The target is a YkgJ family cysteine cluster protein from Myxococcia, and the binder is a nanobody.

Target sequence: MTFDCQACGACCCNPRENRAEGYRDYVLVEPGARLLRRLRILDRYTVVNAQGERHLKLAGNDERCAALEGSLGKRVRCAIYRDRPAGCRKIEPGDARCLIARADYGLP

Starting nanobody: QVQLVESGGGLVQAGGSLRLSCAASGSTFSRYVMGWYRQAPGKQRDFLAVILRNGTPLYADSVKGRFTISRDNAKNTAYLQMNSLKVEDTAVYYCAAFLRRNLGLEYWGQGTQVTVSS

Here is the predicted structure of the unmutated complex.
């Protein structure tokens, strides 16, 4: 099976369970992340929660990552790809979280 | 906050079957997605299967039809039934637990060796 992440974007969206519960702390920006050094864009793509933990910002009614550009399931790109937090870097096409996210969106 | 211990590994002849168990402690088991992975020497860790909180399984293509993942929330245990084993299935098998809630946070067991002889 071949997975094309630029034709998908599912794992960049807040999981269905989170959306139902109003939970938005999906992707932690860990201490030492490259993104932390990109001061011009931190407020654009991240938010700090009540516990002082920084997470990737979610946008829109579909709660997609604010850095995910384009049309889900058609053509997408990550505006901060080279600076992605560890959680994003660990996901590979076809792994557990990829398959779970694609199932949420009804993608093959 | 969750500890995972795999068991059930060992030596088995090609074509045989083996059932792995992953016992969990420390946190509420029923909240986790449970998964099985493996790693052969010199290779990257391979995803095999996950089972969602509601019991829905998802499989990597490489093991569909041969492996079955299951869970027993009353026993805080996940299982991997492996049938029609091949020499190339030889690896250390790892159990993992994660919440869909957070990307990138997961807990791992210590691994159990499975060796398939020809």
């Amino acid at each position: 099976m071949t997975f094309d992440c630029q034709a998908c974007g599912a794992c960049c969206c807040n999981p269905r369970e989170n959306r139902a519960e109003g939970y938005r702390d999906y992707v932690l920006v860990e201490p030492g992340a490259r993104l932390l050094r990109r001061l011009r864009i931190l407020d654009r793509y991240t938010v700090v929660n009540a516990q002082g933990e920084r997470h990737l910002k979610l946008a829109g009614n579909d709660e997609r990552c604010a850095a995910l550009e384009g049309s889900l399931g058609k053509r997408v790109r990550c505006a901060i790809y080279r600076d992605r937090p560890a959680g994003c870097r660990k996901i590979e096409p076809g792994d557990a979280r990829c398959l779970i996210a694609r199932a949420d969106y009804g993608l093959p | 906050q969750v500890q995972l211990v795999e068991s059930g590994g060992g030596l088995v002849q090609a074509g045989g079957s083996l059932r792995l168990s992953c016992a969990a402690s420390g946190s509420t088991f029923s909240r986790y997605v449970m998964g099985w992975y493996r790693q052969a020497p010199g290779k990257q860790r391979d995803f095999l299967a996950v089972i969602l909180r509601n019991g829905t399984p998802l499989y990597a293509d490489s093991v569909k039809g041969r492996f079955t993942i299951s869970r027993d929330n009353a026993k805080n245990t996940a299982y991997l039934q492996m049938n029609s084993l091949k020499v190339e299935d030889t690896a250390v098998y790892y159990c993992a637990a994660f919440l869909r809630r957070n990307l990138g946070l997961e807990y791992w067991g210590q691994g159990t060796q499975v060796t398939v002889s020809s």

No laboratory measurements stand behind what follows: the structures and the binding outcomes alike are computational predictions.

## Step 1: positions 52 and 58

Taken alone, the p.Leu52Arg/p.Leu58Trp variant is predicted to bind the target far less tightly than the best design so far, which at this point is the starting nanobody. That design is kept. Both residues sit in CDR2. Leu52 rests against the target's Ile100, and Leu58 covers the target's Leu99 and Ile100. With the two replacements, the model finds no pose it can trust, so there are no new contacts to read. A likely reason is that a charge at 52 and a bulky ring at 58 both disturb a snug, greasy patch, though the pair can't be separated.

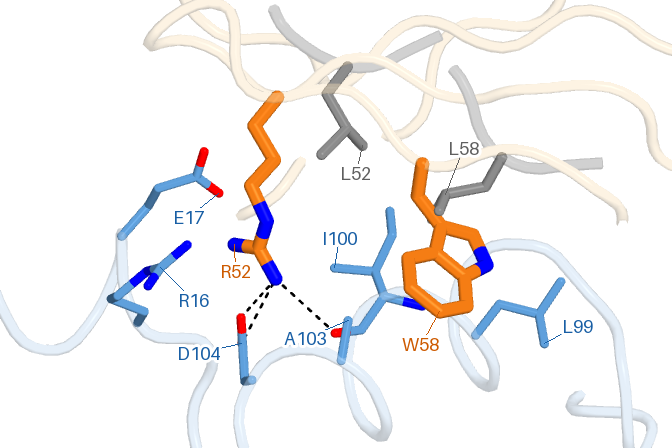
Close-up of p.Leu52Arg/p.Leu58Trp, with the old side chains in gray, the new ones in orange and target residues, including Leu99, Ile100 and Ala103, in blue. Throughout, dashed lines are the polar contacts of just the one model drawn; the text counts only contacts that most of the models share.

## Step 2: position 98

For the binder in complex with the target, the p.Phe98Ile variant is predicted to be an affinity-enhancing change, and it becomes the best design so far. Position 98 is in CDR3. Phe98 lies against the target's Ala96, Arg97 and Ile100, while Ile98 keeps only Arg97. Elsewhere, the binder's Val33 gains contact with the target's Ile100, and the binder's Leu103 lets go of Arg97. The contact list doesn't get richer, so it doesn't explain the gain. Perhaps the smaller side chain relieves some crowding.

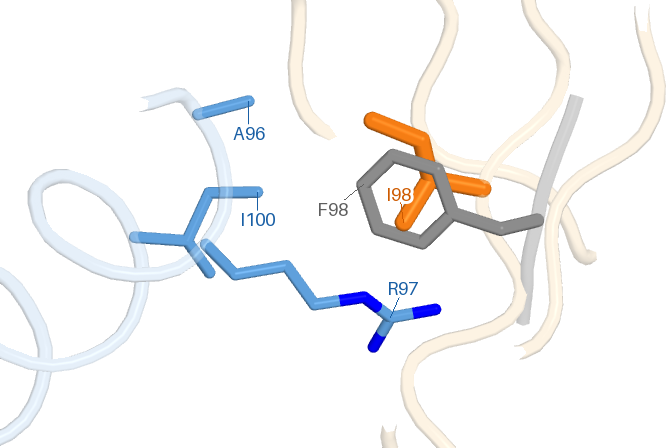
Close-up of p.Phe98Ile beside the target's Ala96, Arg97 and Ile100.

## Step 3: positions 58 and 101

The complex between the target and the p.Leu58Arg/p.Arg101Pro variant is predicted to bind more tightly than the best design so far, and the variant takes its place. In CDR2, Leu58 packs against the target's Leu99, Ile100 and Ala103. Arg58 stays on Leu99 and Ala103, and its side chain adds a hydrogen bond to the backbone of Leu107.

In CDR3, Arg101 gives up a salt bridge with the target's Glu21, a backbone hydrogen bond to Asn18 and packing on Tyr23. Pro101 nestles against Pro15 and Ile100 instead. The whole pose shifts, and the neighboring Arg100 trades its salt bridge with Asp104 for one with Glu21, plus a hydrogen bond to Asn18. The binder's Arg53 loses its own salt bridge with Glu17. The gain may come from Arg100 inheriting the Glu21 partnership while Arg58 finds a new polar one, but the two replacements share the credit.

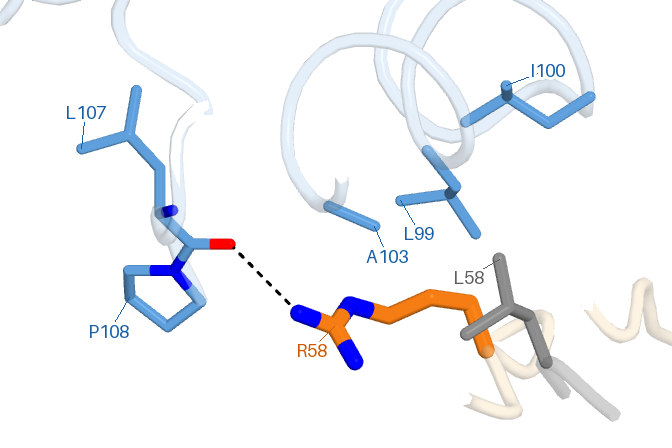
Close-up of p.Leu58Arg beside the target's Leu99, Ala103 and Leu107.

## Step 4: positions 53, 58 and 98

Entry for the p.Arg53Gln/p.Arg58Trp/p.Ile98Asp variant of this binder. Predicted verdict: a badly impaired binder, so the best design so far carries on unchanged. Arg53 and Arg58 are CDR2 residues. The first leans on the target's Glu17; the second holds Leu99, Ala103 and the backbone of Leu107. Ile98, in CDR3, only grazes Ile100. None of the three new side chains can be placed reliably. Together they remove two positive charges and add a negative one, which may suit a target surface with several acidic residues poorly. Which replacement does the most harm is unknown.

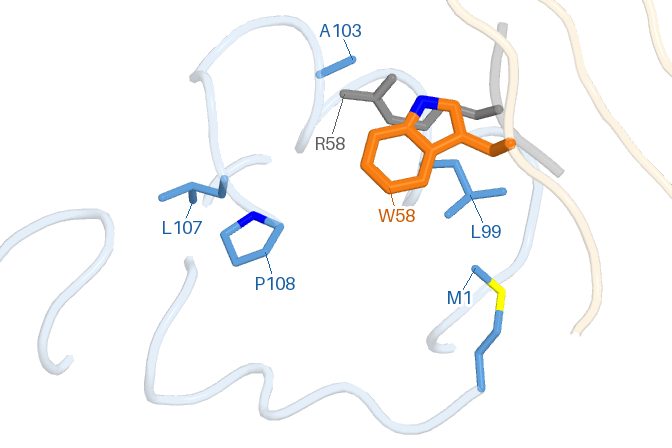
Close-up of p.Arg58Trp with the target's Leu99, Ala103 and Leu107 among the residues drawn.

## Step 5: positions 101 and 102

Taken alone, the p.Pro101Arg/p.Asn102Gly variant is predicted to bind the target less tightly than the best design so far, which stays in place. Both positions are in CDR3. Arg101 recovers the salt bridge with the target's Glu21 and the packing on Tyr23, but Pro101's contacts with Pro15 and Ile100 go. The binder's Arg100 is displaced from Glu21 to Glu17.

Asn102 starts with a rich set of contacts: packing on Pro15 and Tyr26, and side-chain hydrogen bonds to Asn18 and to the backbones of Asp25 and Tyr26. Gly102 merely brushes Asp25 and Tyr26. Glycine has no side chain with which to make those bonds, a plausible source of the loss, though the change at 101 may contribute.

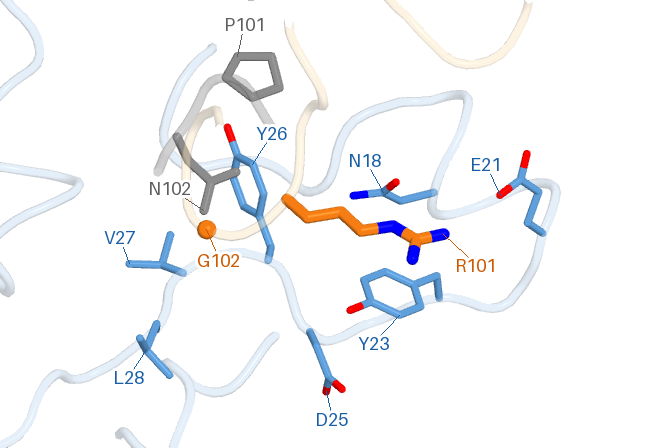
Close-up of p.Pro101Arg/p.Asn102Gly, with the old binder laid onto the new pose and the target's Glu21, Tyr23, Asp25 and Tyr26 among the residues drawn.

## Step 6: positions 58 and 102

For the binder in complex with the target, the p.Arg58Ser/p.Asn102Thr variant is predicted to be a strongly affinity-reducing change, and it is set aside. In the best design so far, Arg58 reaches the target's Leu99, Ala103 and the backbone of Leu107 from CDR2. From CDR3, Asn102 hydrogen-bonds with Asn18 and the backbones of Asp25 and Tyr26. The variant yields no dependable pose. Serine is much shorter than arginine, and threonine lacks asparagine's amide, so either replacement could cost polar contacts. The pair leaves open which one matters more.

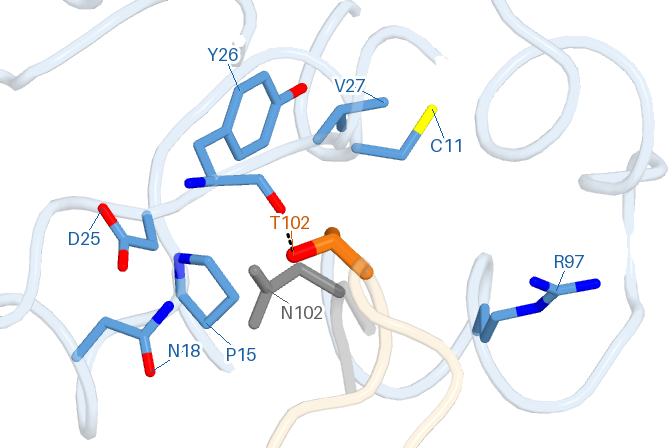
Close-up of p.Asn102Thr with the target's Pro15, Asn18, Asp25 and Tyr26 among the residues drawn.

## Step 7: positions 52 and 59

The complex between the target and the p.Leu52Phe/p.Tyr59Asn variant is predicted to bind far less tightly than the best design so far, which is retained. Both are CDR2 positions. Leu52 sits against the target's Ile100 and Ala103, while Tyr59 has only light contact with Leu99. After the replacements, the modelled interface can't be relied on. Phenylalanine is still greasy but larger than leucine, so lack of room at 52 is a reasonable guess. The accompanying change at 59 keeps it a guess.

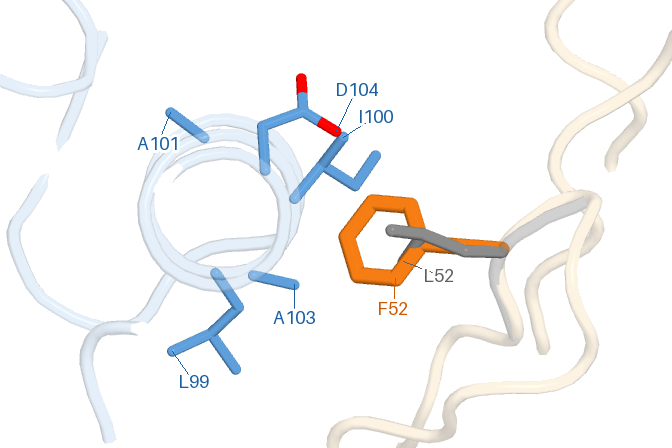
Close-up of p.Leu52Phe, with the variant laid onto the earlier design's pose, near the target's Leu99, Ile100 and Ala103.

## Step 8: positions 54 and 105

Entry for the p.Asn54Ser/p.Leu105Pro variant of this binder. Predicted verdict: an improved binder, and the new best design so far. Position 54 is in CDR2 and 105 is near the end of CDR3. Neither residue has a steady contact with the target, before or after. The differences appear elsewhere: the binder's Val33 and Pro101 now touch the target's Glu17, while Asn102 loses its hydrogen bond to the backbone of Asp25 and Leu103 leaves Tyr23. These contacts don't account for the gain. Proline is a rigid residue and might steady the loop, but the two replacements are not tested apart.

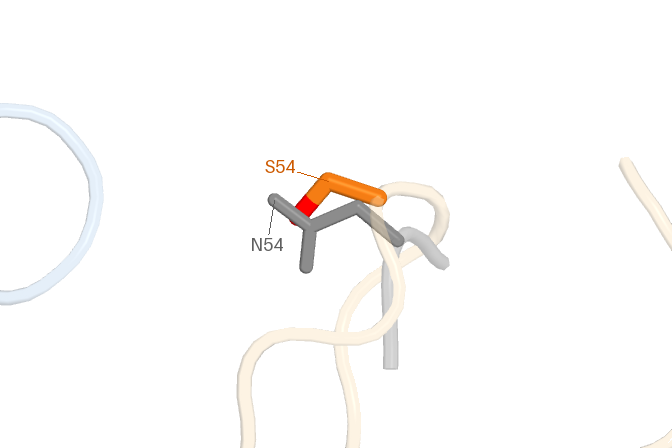
Close-up of p.Asn54Ser, where no target residue is close enough to be drawn.

## Step 9: positions 28 and 33

Taken alone, the p.Thr28Ser/p.Val33Leu variant is predicted to bind the target far less tightly than the best design so far, which is unchanged. Both residues belong to CDR1. Thr28 has no steady contact with the target, and neither does Ser28. Val33 packs against the target's Glu17 and Ile100; Leu33 keeps Glu17 but loses Ile100, and the binder adopts a different pose. Leucine's longer side chain may fit poorly beside Ile100, although this pair alone can't prove it.

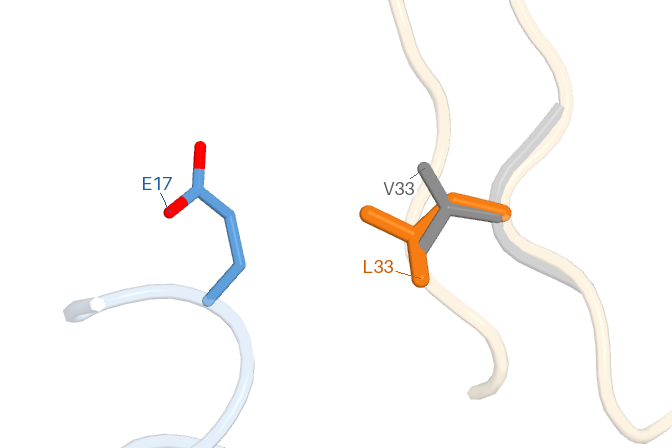
Close-up of p.Val33Leu beside the target's Glu17, with the old binder laid onto the new pose.

## Step 10: positions 100 and 101

For the binder in complex with the target, the p.Arg100Lys/p.Pro101Trp variant is predicted to be a severely affinity-reducing change, and it isn't carried forward. These CDR3 neighbors do different jobs. Arg100 forms a salt bridge with the target's Glu21 and lies against Tyr23, while Pro101 packs on Pro15, Glu17 and Ile100. The prediction offers no firm placement for Lys100 or Trp101. Lysine keeps the positive charge, so the much bulkier tryptophan is the easier suspect, but this step doesn't isolate it.

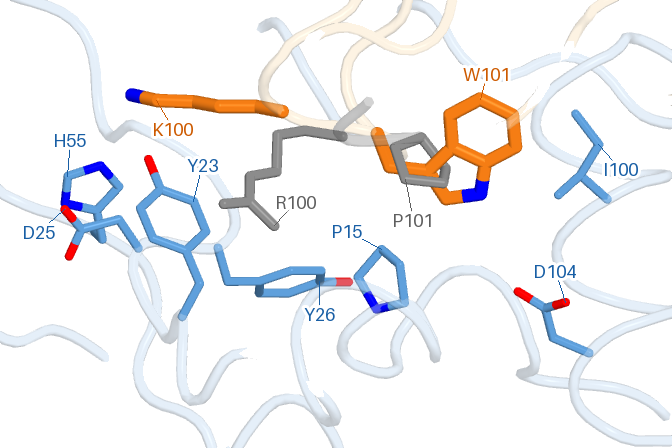
Close-up of p.Arg100Lys/p.Pro101Trp with the target's Pro15, Tyr23 and Ile100 among the residues drawn.

## Step 11: position 28

The complex between the target and the p.Thr28Ser variant is predicted to bind about as tightly as the best design so far, which therefore stays. In CDR1, neither Thr28 nor Ser28 has a steady contact with the target. Both side chains are small and carry a hydroxyl, so a neutral result is unsurprising. It also sheds light on step 9, where the same replacement accompanies p.Val33Leu: the predicted damage there more likely comes from position 33.

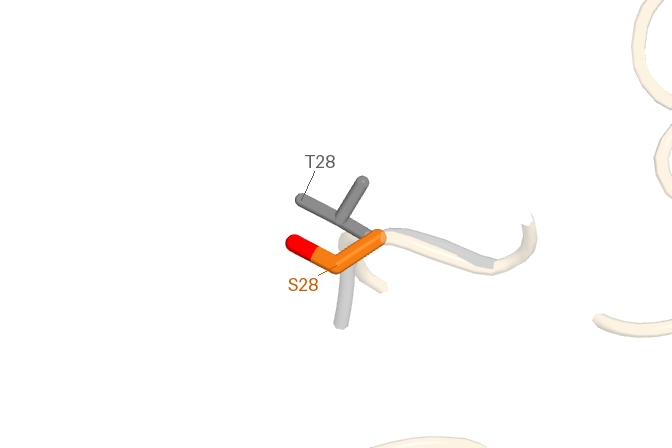
Close-up of p.Thr28Ser, where no target residue is close enough to be drawn.

## Step 12: positions 33, 99 and 106

Entry for the p.Val33Ile/p.Leu99Gly/p.Glu106Thr variant of this binder. Predicted verdict: an improved binder, which becomes the best design so far. In CDR1, Val33 touches the target's Glu17 and Ile100, and Ile33 concentrates on Ile100. In CDR3, the binder's Leu99 has only faint contact with Glu17 and Asn18, and Gly99 keeps a trace of the Glu17 contact. Position 106, also in CDR3, has no steady contact with either residue. The binder's Arg100 additionally packs on Asn18. A greasy isoleucine facing the target's Ile100 is a sensible match, but the gain belongs to all three replacements together.

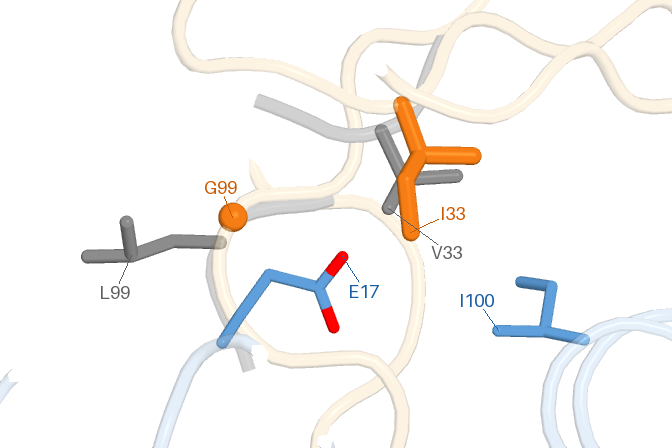
Close-up of p.Val33Ile/p.Leu99Gly beside the target's Glu17 and Ile100.

## Step 13: positions 59 and 101

Taken alone, the p.Tyr59Leu/p.Pro101Val variant is predicted to bind the target less tightly than the best design so far, which holds its place. In CDR2, Tyr59 and Leu59 both graze the target's Leu99. In CDR3, Pro101 packs on Pro15, Glu17 and Ile100, whereas Val101 swaps Glu17 for Arg97. The binder's Asn102 gains hydrogen bonds to the backbone of Asp25 and, through its own backbone, to Arg97, but stops packing on Pro15. Arg100 loses its packing on Asn18. These gains and losses don't clearly explain the result. Valine lacks proline's rigidity, which may matter in this loop.

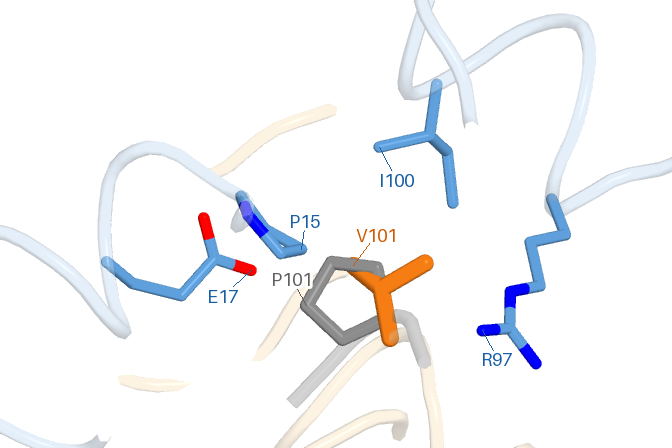
Close-up of p.Pro101Val beside the target's Pro15, Glu17, Arg97 and Ile100.

## Step 14: positions 58, 101 and 103

For the binder in complex with the target, the p.Arg58Glu/p.Pro101Val/p.Leu103Phe variant is predicted to be a strongly affinity-reducing change, and it goes no further. Arg58, in CDR2, holds the target's Leu99, Ala103 and the backbone of Leu107. In CDR3, Pro101 packs on Pro15, Glu17 and Ile100, and Leu103 just reaches Tyr23. None of these contacts can be traced in the variant, whose pose is uncertain. Swapping arginine for glutamate reverses the charge at 58, a probable problem, but three simultaneous replacements prevent a firm assignment.

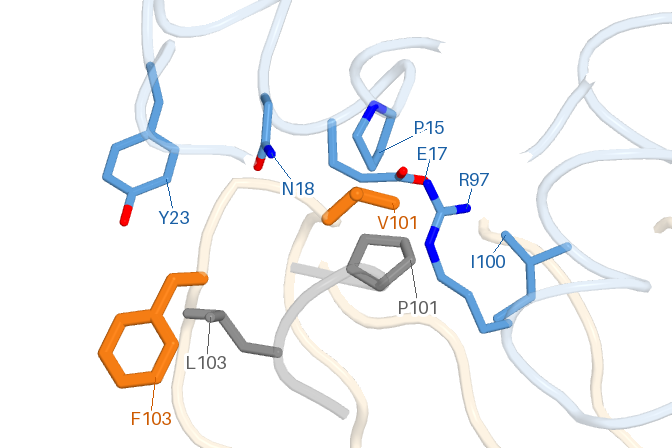
Close-up of p.Pro101Val/p.Leu103Phe, with the variant laid onto the earlier design's pose and the target's Pro15, Glu17, Tyr23 and Ile100 among the residues drawn.

## Step 15: positions 50 and 100

The complex between the target and the p.Val50Tyr/p.Arg100Gln variant is predicted to bind far less tightly than the best design so far, which remains the reference. Val50 is a small CDR2 residue packed on the target's Ile100. Arg100, in CDR3, pairs with Glu21 in a salt bridge, hydrogen-bonds with Asn18 and packs on Asn18 and Tyr23. The model gives no reliable arrangement for the replacements. Glutamine is uncharged and can't form that salt bridge, though the much larger tyrosine at 50 could also be to blame.

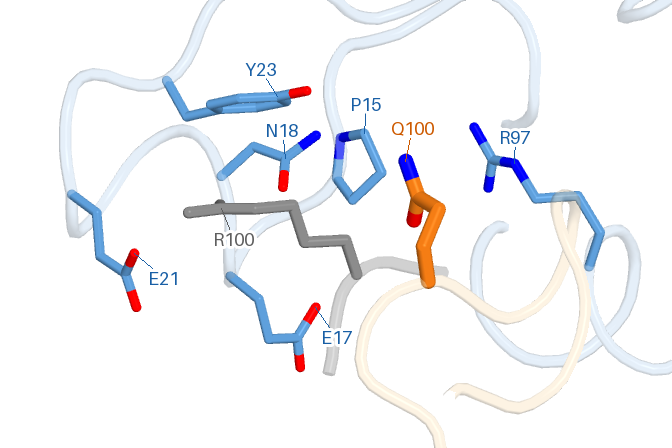
Close-up of p.Arg100Gln, with the variant laid onto the earlier design's pose and the target's Asn18, Glu21 and Tyr23 among the residues drawn.

## Step 16: position 101

Entry for the p.Pro101Trp variant of this binder. Predicted verdict: a badly impaired binder, leaving the best design so far as it was. Here the CDR3 replacement from step 10 is tested by itself. Pro101 fits against the target's Pro15, Glu17 and Ile100, but the model can't seat Trp101 with confidence. Tryptophan is probably too large for the space that proline fills. This shows that Trp101 is enough for a large predicted loss without any change at Arg100.

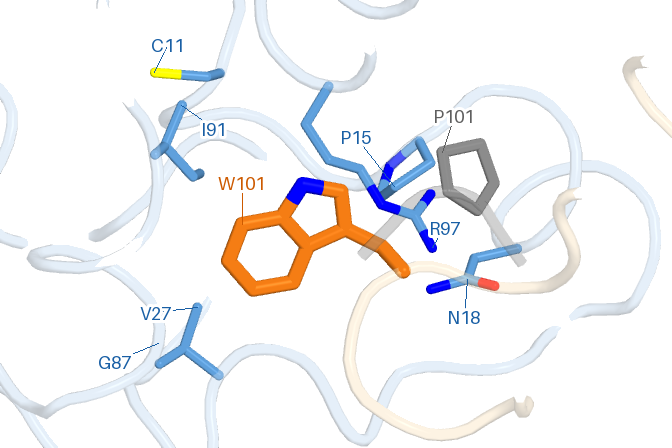
Close-up of p.Pro101Trp with the target's Pro15, Asn18 and Arg97 among the residues drawn.

## Step 17: position 100

Taken alone, the p.Arg100Ala variant is predicted to bind the target far less tightly than the best design so far, which is kept. The CDR3 residue Arg100 offers a salt bridge to the target's Glu21, a hydrogen bond to Asn18 and packing on Asn18 and Tyr23. Ala100 has neither the charge nor the reach to replace them, and no credible pose emerges. With a single replacement, the predicted loss can be assigned to this position.

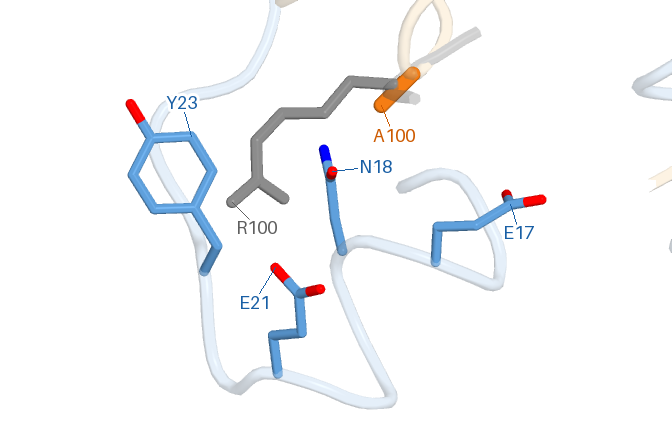
Close-up of p.Arg100Ala beside the target's Glu17, Asn18, Glu21 and Tyr23.

## Step 18: position 100 again

For the binder in complex with the target, the p.Arg100Tyr variant is predicted to be a severely affinity-reducing change, so Arg100 stays. This time the CDR3 side chain does find partners: Tyr100 packs on the target's Asp25, Tyr26, Leu28 and His55, and hydrogen-bonds with His55. But the binder sits in a different pose, and the links to Asn18, Glu21 and Tyr23 are gone. Tyrosine offers size and a hydroxyl but no positive charge for Glu21, which may be what counts.

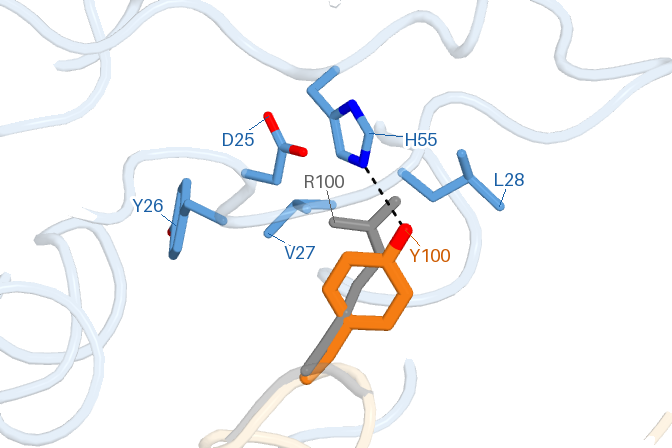
Close-up of p.Arg100Tyr, with the old binder laid onto the new pose, beside the target's Asp25, Tyr26, Leu28 and His55.

## Step 19: position 33

The complex between the target and the p.Ile33Met variant is predicted to bind less tightly than the best design so far, which is not replaced. In CDR1, Ile33 packs on the target's Ile100; Met33 keeps that contact and adds Glu17. The binder's Asn102 also gains a hydrogen bond to the backbone of Asp25. Against this, Leu52 leaves Ala103 and Arg100 loses its packing on Asn18. Methionine is more flexible than isoleucine, so it may hold its neighbors less firmly.

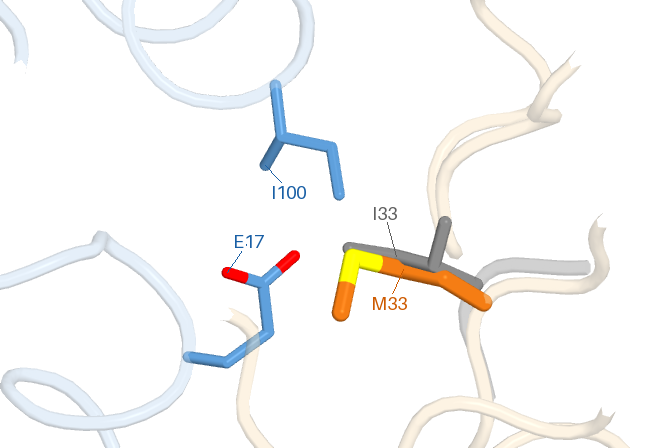
Close-up of p.Ile33Met beside the target's Glu17 and Ile100.

## The final design

The overall best is the variant from step 12, predicted to bind far more tightly than the starting nanobody.

Final nanobody: QVQLVESGGGLVQAGGSLRLSCAASGSTFSRYIMGWYRQAPGKQRDFLAVILRSGTPRYADSVKGRFTISRDNAKNTAYLQMNSLKVEDTAVYYCAAIGRPNLGPTYWGQGTQVTVSS

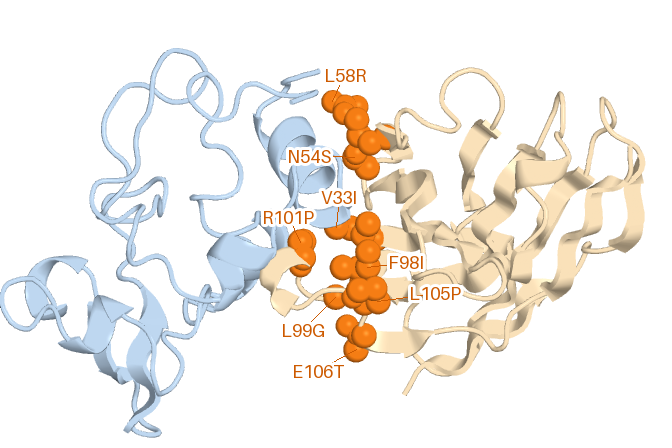
The whole final complex, with the target in pale blue, the binder in pale orange and the side chains that differ from the start shown as orange spheres.

## What this target wants from a binder

The predictions favor an arginine at position 100 most clearly. It serves the target's Glu21, Asn18 and Tyr23, and alanine or tyrosine alone is expected to cost a great deal. Glutamine and lysine appear only in failing pairs, so lysine remains an open question.

Beside it, position 101 favors a compact proline against the target's Pro15, Glu17 and Ile100. Tryptophan alone is predicted to be very harmful; arginine and valine also lose ground, but only in combinations. Asn102 is worth keeping for its hydrogen bonds to Asn18 and the backbone of Tyr26, with the caution that glycine and threonine are each tested alongside another replacement.

Around the target's Leu99, Ile100 and Ala103, the predictions favor modest, greasy side chains. Position 33 does well with valine or isoleucine; methionine is worse, and leucine probably is too. Leu52 and Val50 look best left alone, since larger or charged replacements there appear only in failing combinations. Isoleucine at 98 is predicted to beat phenylalanine. Phe47, a framework residue packed on the target's Asp95, Ala96 and Leu99, is never varied, so its importance is untested.

At the edge of this patch, position 58 seems to suit arginine, which combines packing with a hydrogen bond to the backbone of Leu107. Tryptophan, serine and glutamate there all occur in failing combinations, so the preference is consistent rather than proven.

What to avoid, then, is bulk at 101, loss of the positive charge at 100 and, more tentatively, extra size or charge in the greasy patch. Positions without steady target contact still deserve attention: the changes at 54, 105 and 106 all arrive in predicted improvements, though none is shown to be responsible.